Engineer: The target is malonate decarboxylase subunit delta from Acidocella: MEQFQIRIEPARPAPGGRRLASLGVNASGNLELLVERSLPPGEAVFDIATAATGFRDLWEAVISDLCARLPVGGLHFSINDGGARPDVVGLRLMQGAALMEQPA

The starting nanobody is: QVQLVESGGGLVQAGGSLRLSCAASERIDSINAMGWFRQAPGKEREFVAAIVRFLGRTDYADSVKGRFTISRDNNKNTISLQMNSLKPEDTAVYYCAADSGEAVDVDSDDYDHWGQGTQVTVSS

Structure prediction before any mutation:
């Protein structure tokens, strides 16, 4: 079990007005995700708890790629990962960001 | 299928309090998110409060922040809404909602299971 934080600054402000979204399942080989609109609009934070140790660089690469493609500024992502593959991680993070883009 | 039953509604004077309860037919610690919505006559249904399973995070409509508290009791398999400092504007039918899927924006009305509602009437 490993925990760490990745901060992205600058980040393009996330559109929309939703404050809280939840997705994913509490199951092995999957992840669950909570997204909160709680930060200044130019930064994003990812708090990661993962069952797989030694993969911080991979998380940074996946998250950096996401933030280059999507405006996530202002969003705080909380992640509980049961060992999801990088493509599942990327998909879940994109889904979470998309939920937050809905109007308030 | 998750079935939800609300209780605890009634008539109360302004400034008073009520506690609503929602009983679920399945264990609530396996339900992704649950919430309360309300609908006044002639108005669209609006978000009141929600609680998610992951980290127990809550969200509230701005109009009820500081007055209403959502809580979860896994032993009784219920969620509750404590409503304090009630105003006539809080008069509505209150609905319990649950999301049994993988994803929910907690302040949208995209929940997939709904109760039949309980009437709350606040007299001035």
């Amino acid at each position: 079990m490993e925990q760490f934080q990745i901060r992205i600054e600058p980040a393009r402000p996330a559109p929309g007005g939703r404050r809280l979204a939840s997705l994913g399942v509490n199951a092995s080989g999957n992840l669950e995700l909570l997204v909160e609109r709680s930060l200044p609009p130019g930064e994003a934070v990812f708090d990661i708890a993962t069952a797989a140790t030694g993969f911080r660089d991979l998380w940074e690469a996946v998250i950096s790629d996401l933030c280059a493609r999507l405006p996530v500024g202002g969003l705080h992502f909380s992640i509980n990962d049961g060992g999801a593959r990088p493509d599942v991680v990327g998909l879940r993070l994109m889904q979470g960001a998309a939920l937050m883009e809905q109007p308030a | 299928q998750v079935q939800l039953v609300e209780s605890g509604g009634g008539l109360v004077q302004a400034g008073g309090s009520l506690r609503l309860s929602c009983a679920a037919s399945e264990r609530i610690d396996s339900i992704n998110a649950m919430g309360w919505f309300r609908q006044a006559p002639g108005k669209e249904r609006e978000f009141v409060a929600a609680i998610v399973r992951f980290l127990g995070r809550t969200d509230y409509a701005d109009s009820v922040k500081g007055r209403f508290t959502i809580s979860r009791d896994n032993n009784k398999n219920t969620i509750s809404l404590q409503m304090n400092s009630l105003k006539p504007e809080d008069t509505a039918v209150y609905y319990c909602a649950a999301d049994s899927g993988e994803a929910v924006d907690v302040d949208s009305d995209d929940y997939d299971h709904w109760g039949q509602g309980t009437q709350v009437t606040v007299s001035s």

Analyst: All structures and binding effects here are computed, not measured.

Engineer: Numbering sequentially along each chain, the binder's Val52 in CDR2 rests against target Ser22. Is binding worse or better with glutamine in place of Val52?

Analyst: Worse, by prediction, with no reliable pose. A longer, polar side chain may fit poorly against this strand.

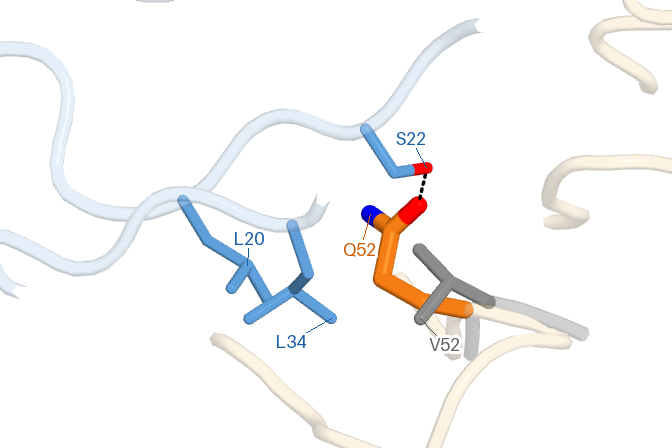
Glutamine in place of Val52 near Leu20, Ser22 and Leu34, with the old side chain gray, the new orange and target residues blue. Dashes in these pictures mark polar contacts in a single prediction; the discussion ignores those that don't recur across predictions.

Engineer: Asp105 in CDR3 forms a salt bridge with target Arg18. Should I prioritize lysine in place of Asp105?

Analyst: No, predicted binding falls. The pose is uncertain, but a positive charge beside Arg18 probably brings repulsion.

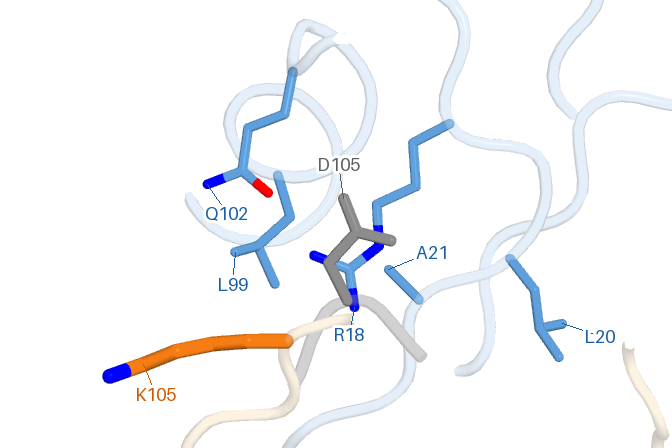
Lysine in place of Asp105, near target Arg18 and Leu99.

Engineer: Arg53 in CDR2 pairs with target Glu32. Is the variant with leucine in place of Arg53 worse than the reference, our best design so far?

Analyst: Yes, it is predicted to bind worse. No dependable pose emerges, perhaps because leucine offers neither charge nor side-chain hydrogen bonds.

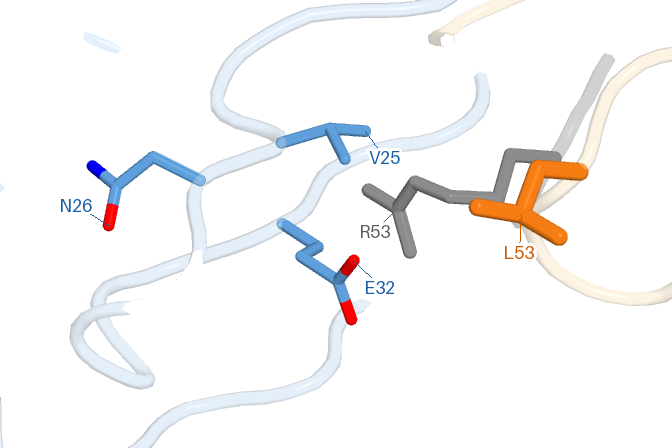
Leucine in place of Arg53, near target Val25 and Glu32.

Engineer: Phe54 in CDR2 lies against target Glu32, Leu33, Leu34, Ser78 and Asn80. Is binding worse or better with tryptophan in place of Phe54?

Analyst: Far worse in the prediction, with no settled placement. The larger ring may be too bulky for this patch of strands.

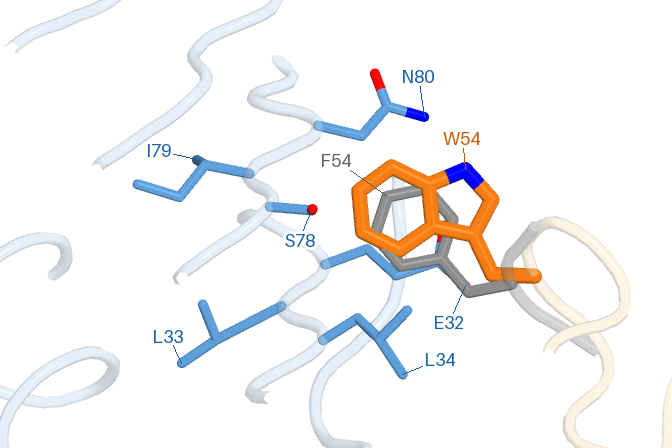
Tryptophan in place of Phe54, near target Glu32, Leu34 and Asn80.

Engineer: Val104 in CDR3 hydrogen-bonds to target Ser22, backbone to backbone. Should I prioritize threonine in place of Val104?

Analyst: No, expected binding drops and the pose is doubtful. Threonine keeps the backbone and roughly the shape, so valine's nonpolar surface may matter.

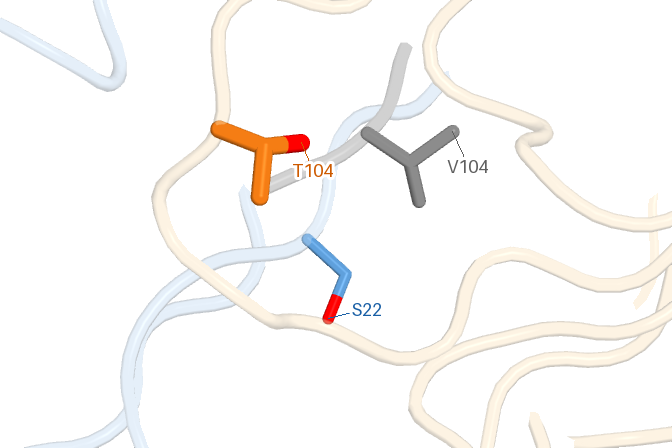
Threonine in place of Val104, overlaid on the earlier pose beside target Ser22.

Engineer: Asn32 in CDR1 also hydrogen-bonds to target Ser22. Is the variant with glutamine in place of Asn32 worse than the reference?

Analyst: No, it is predicted to bind better and becomes the reference. Gln32 only grazes target Ser22, Leu23 and Gly24, so its contacts don't explain the gain.

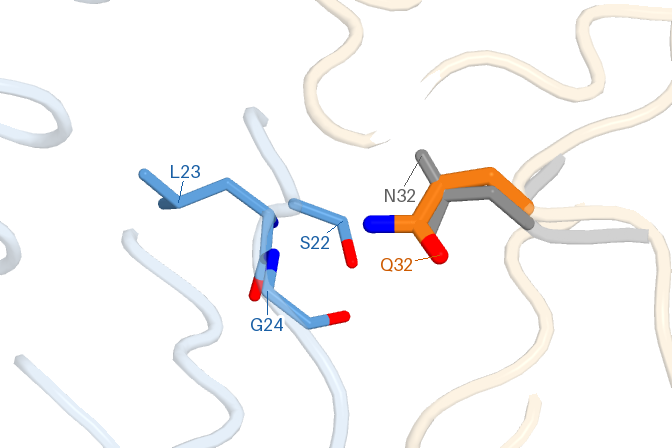
Glutamine in place of Asn32, near target Ser22, Leu23 and Gly24.

Engineer: Starting from that light contact, is binding worse or better with histidine in place of Gln32?

Analyst: Worse, as modelled. Yet histidine hydrogen-bonds to target Ser22, including its backbone, and presses against Ser22 and Leu23. Closer contact is no guarantee; a rigid ring may adapt less well than glutamine.

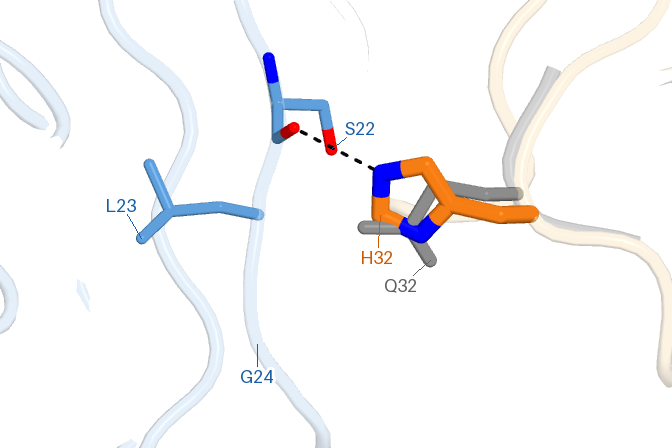
Histidine in place of Gln32, near target Ser22, Leu23 and Gly24.

Engineer: In this reference, Arg53 reaches the target's Gly24 backbone as well as Glu32. Should I prioritize proline in place of Arg53?

Analyst: No, predicted binding falls sharply, without a credible pose. Like leucine, proline lacks arginine's polar reach, and it may also distort the loop carrying Phe54.

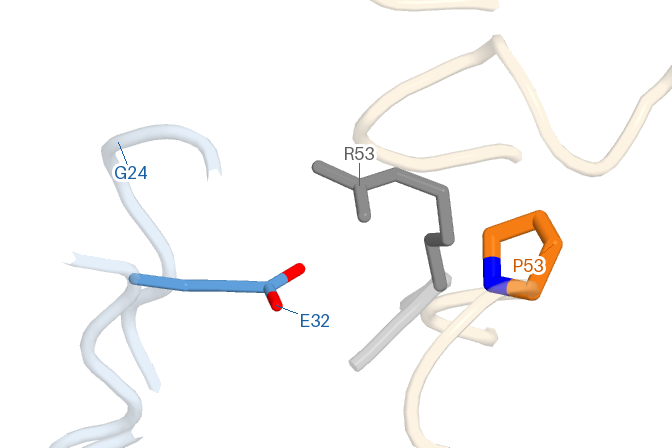
Proline in place of Arg53, overlaid on the earlier pose near target Gly24 and Glu32.

Engineer: Asp105 still pairs with target Arg18. Is the variant with leucine in place of Asp105 worse than the reference?

Analyst: No, their predicted binding is comparable, and the reference stays. Leucine settles against target Leu20, while the binder's Asp59, Glu102 and Ala103 lose contacts with Leu20, Gly24 and Leu23, respectively. Hydrophobic contact may offset the losses, so lysine's problem probably goes beyond a missing salt bridge.

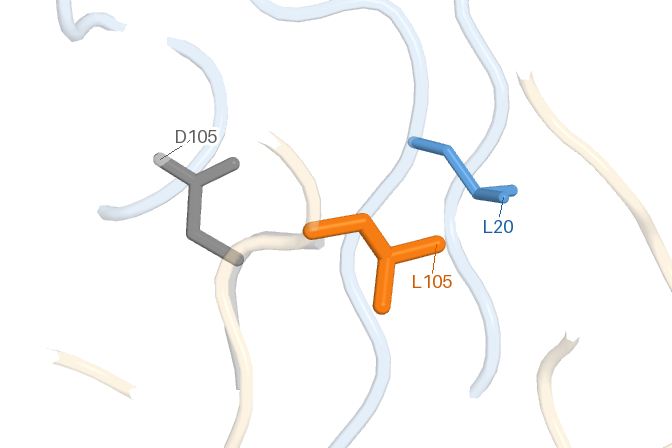
Leucine in place of Asp105 beside target Leu20, with the old binder overlaid on the new pose.

Engineer: Ala103 in CDR3 touches target Leu23. Is binding worse or better with asparagine in place of Ala103?

Analyst: The prediction is worse, although asparagine keeps that contact and hydrogen-bonds to the target's Gly24 backbone. The bond may not repay the cost of stripping water from an amide.

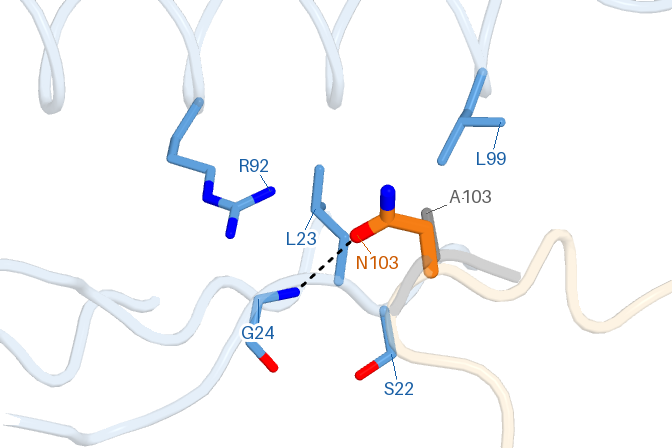
Asparagine in place of Ala103, near target Leu23 and Gly24.

Engineer: Arg57 in CDR2 lies along target Leu20, Leu34 and Glu36, forming a salt bridge with the last. Should I prioritize tyrosine in place of Arg57?

Analyst: No particular reason; predicted binding is about the same, so arginine stays. Tyrosine covers Leu34 and Glu36, while the binder's Gln32, Asp105 and Val106 gain packing against Ser22, Leu99 and Ala21, respectively. That may compensate for the lost charge pair.

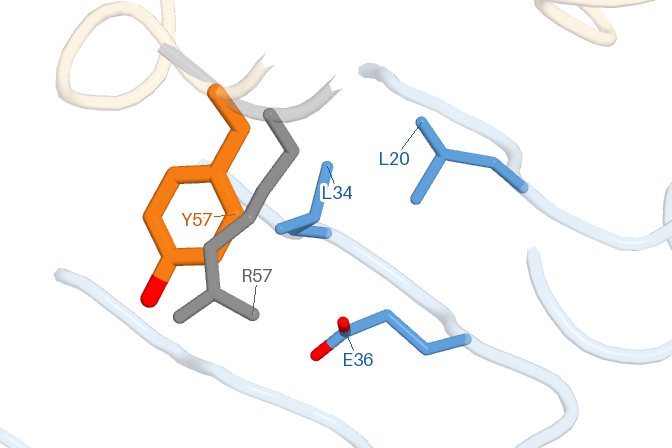
Tyrosine in place of Arg57, near target Leu20, Leu34 and Glu36.

Engineer: Asp59 in CDR2 pairs with target Arg19 and touches Leu20. Is the variant with tyrosine in place of Asp59 worse than the reference?

Analyst: No, they are comparable in the prediction, and the reference holds. Tyrosine meets target Leu20 and Leu34 and hydrogen-bonds to Glu36. Arg19 loses its hydrogen bond to the binder's Tyr60 backbone but pairs with the binder's Asp107, which looks like an even trade.

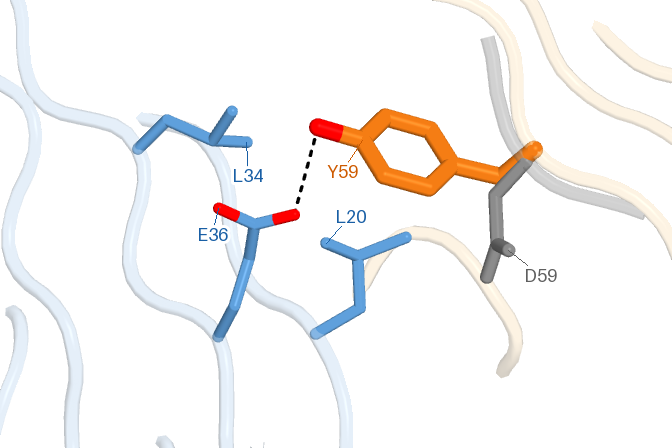
Tyrosine in place of Asp59 near target Leu20, Leu34 and Glu36, with the old binder overlaid on the new pose.

Engineer: Back at Val52, against target Ser22, is binding worse or better with phenylalanine in place of the valine?

Analyst: Worse, by prediction, and the pose is unreliable. With polar and nonpolar replacements both losing, size is the likely problem.

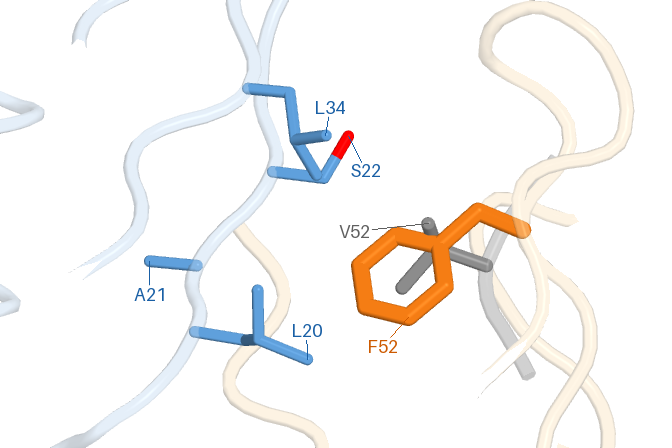
Phenylalanine in place of Val52, near target Ser22 and Leu34.

Engineer: Phe54 now touches target Ile79 along with its earlier partners. Should I prioritize aspartate in place of Phe54?

Analyst: No, expected binding falls steeply, with no trustworthy pose. Aspartate probably sacrifices the ring's packing and puts negative charge near target Glu32. Alongside tryptophan, this suggests a close fit for phenylalanine.

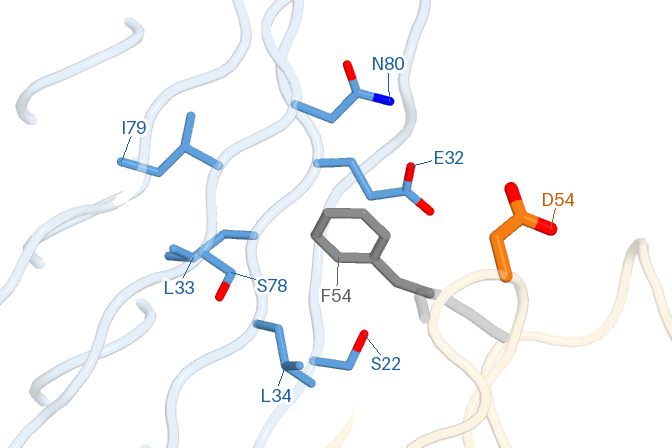
Aspartate in place of Phe54, overlaid on the earlier pose near target Glu32, Leu34 and Ile79.

Engineer: Returning to Asp105 and its salt bridge with target Arg18, is the variant with glutamate in place of the aspartate worse than the reference?

Analyst: No, modelled binding is similar, so aspartate remains. Glutamate rests against target Arg18 and Leu99 without the bridge, again suggesting that it is dispensable.

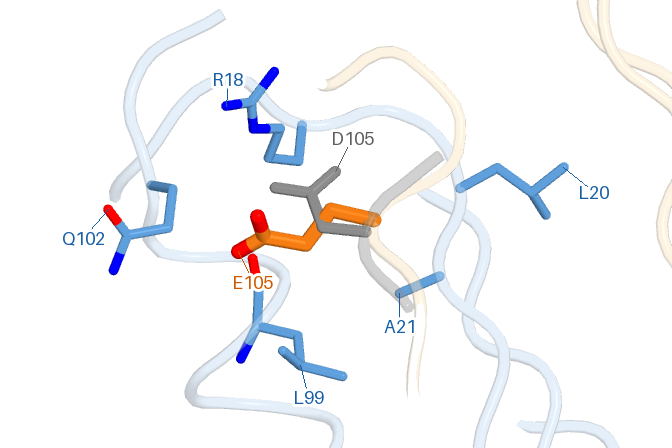
Glutamate in place of Asp105, near target Arg18 and Leu99.

Engineer: Arg57 still spans target Leu20, Leu34 and Glu36. Is binding worse or better with lysine in place of Arg57?

Analyst: Neither; predicted binding is about level, and the reference stays. Lysine keeps those contacts and the Glu36 salt bridge, probably because it too is long and positive.

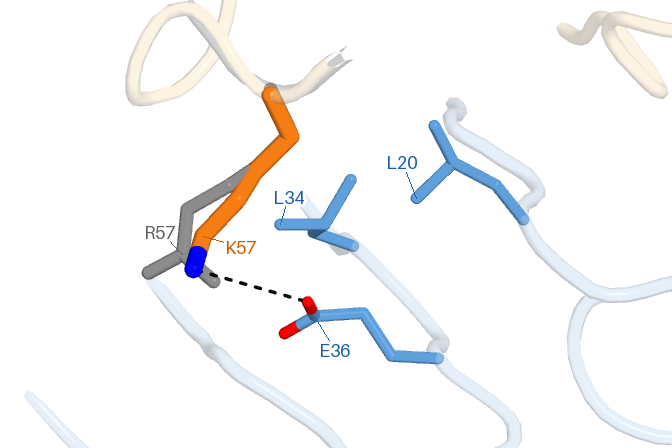
Lysine in place of Arg57, near target Leu20, Leu34 and Glu36.

Engineer: Thr58 in CDR2 only brushes target Leu20. Should I prioritize tryptophan in place of Thr58?

Analyst: Yes, predicted binding rises, making this the reference. Tryptophan has no persistent target contact, so the effect may be indirect. In CDR3, Glu102 gains contact with target Leu99, Val104 with Arg18, and Ala103 pairs backbones with Ser22. Meanwhile, Val52 leaves Ser22, and Asp59 loses its Arg19 salt bridge and Leu20 contact.

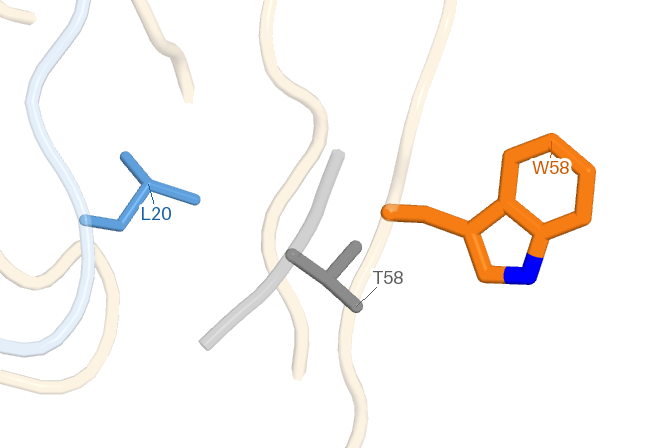
Tryptophan in place of Thr58, near target Leu20.

Engineer: Val104 now sits against target Arg18, Ala21 and Leu99. Is the variant with isoleucine in place of Val104 worse than the reference?

Analyst: Yes, worse as computed. The pose shifts, and isoleucine trades that packing for a backbone hydrogen bond with target Ser22. The binder's Val52, Leu55 and Arg57 gain contacts, but Gln32 loses its hold on Ser22, Leu23 and Gly24. Given threonine's result, both size and polarity seem constrained here.

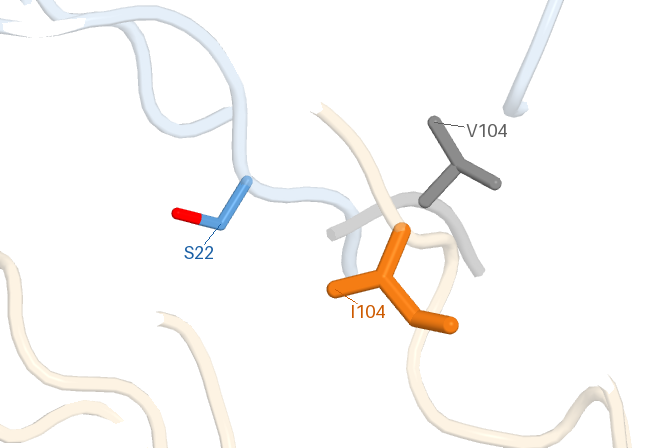
Isoleucine in place of Val104 beside target Ser22, with the old binder overlaid on the new pose.

Engineer: Asp107 in CDR3 forms a salt bridge with target Arg19. Is binding worse or better with tyrosine in place of Asp107?

Analyst: Better, by prediction, and the edit is kept. Tyrosine lies against target Arg18 and Leu20 and hydrogen-bonds to the Leu20 backbone. The pose shifts: Val52, Leu55 and Arg57 gain packing on Ser22, Leu34 and Glu36, respectively, while the recent gains at Glu102, Ala103 and Val104 disappear. A ring with a hydroxyl plausibly suits this mix of nonpolar surface and available backbone.

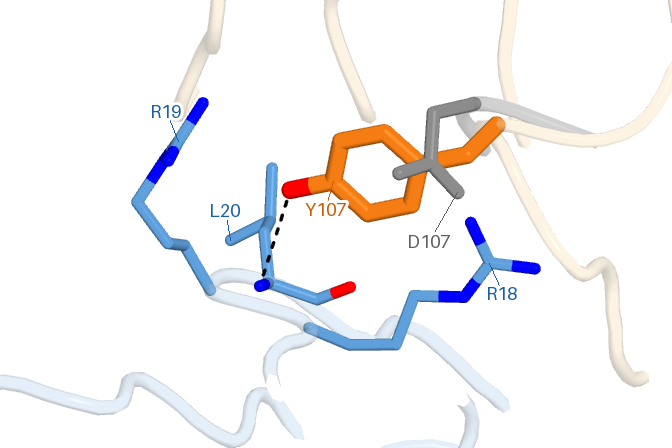
Tyrosine in place of Asp107 near target Arg18, Arg19 and Leu20, with the old binder overlaid on the new pose.

Engineer: Which design is best overall?

Analyst: The one with Gln32, Trp58 and Tyr107, predicted to bind far better than the start, with a confidently modelled interface: QVQLVESGGGLVQAGGSLRLSCAASERIDSIQAMGWFRQAPGKEREFVAAIVRFLGRWDYADSVKGRFTISRDNNKNTISLQMNSLKPEDTAVYYCAADSGEAVDVYSDDYDHWGQGTQVTVSS

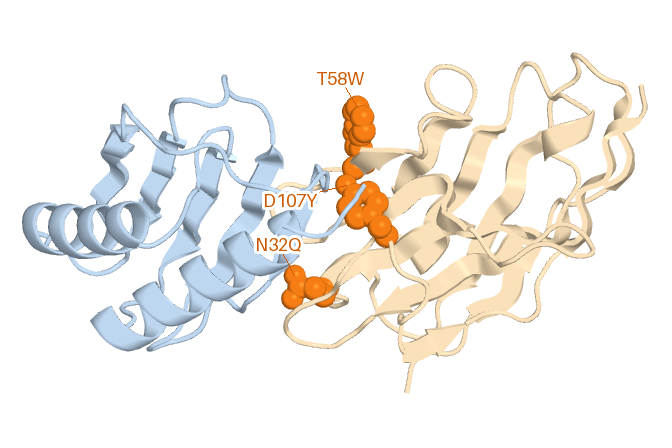
The final complex, with the target pale blue, the binder pale orange and the changed side chains as orange spheres.

Engineer: What does this target want from a binder?

Analyst: The predictions favor Phe54 on the strands around target Leu34, with a small Val52 and a polar, positive Arg53 nearby. Along target Arg18 to Gly24, they favor Gln32's flexible amide, compact nonpolar Ala103 and Val104, and Tyr107's ring and hydroxyl. Trp58 seems to help indirectly. The binder's Glu102 pairs with target Arg92, and Asp62 with Arg19, though neither is varied.

The binder's salt bridges at 57, 59 and 105 appear replaceable by other contacts. The predictions argue against extra bulk at 52, 54, 103 or 104, leucine or proline at 53, histidine at 32, threonine at 104, and like charges facing target Arg18 or Glu32.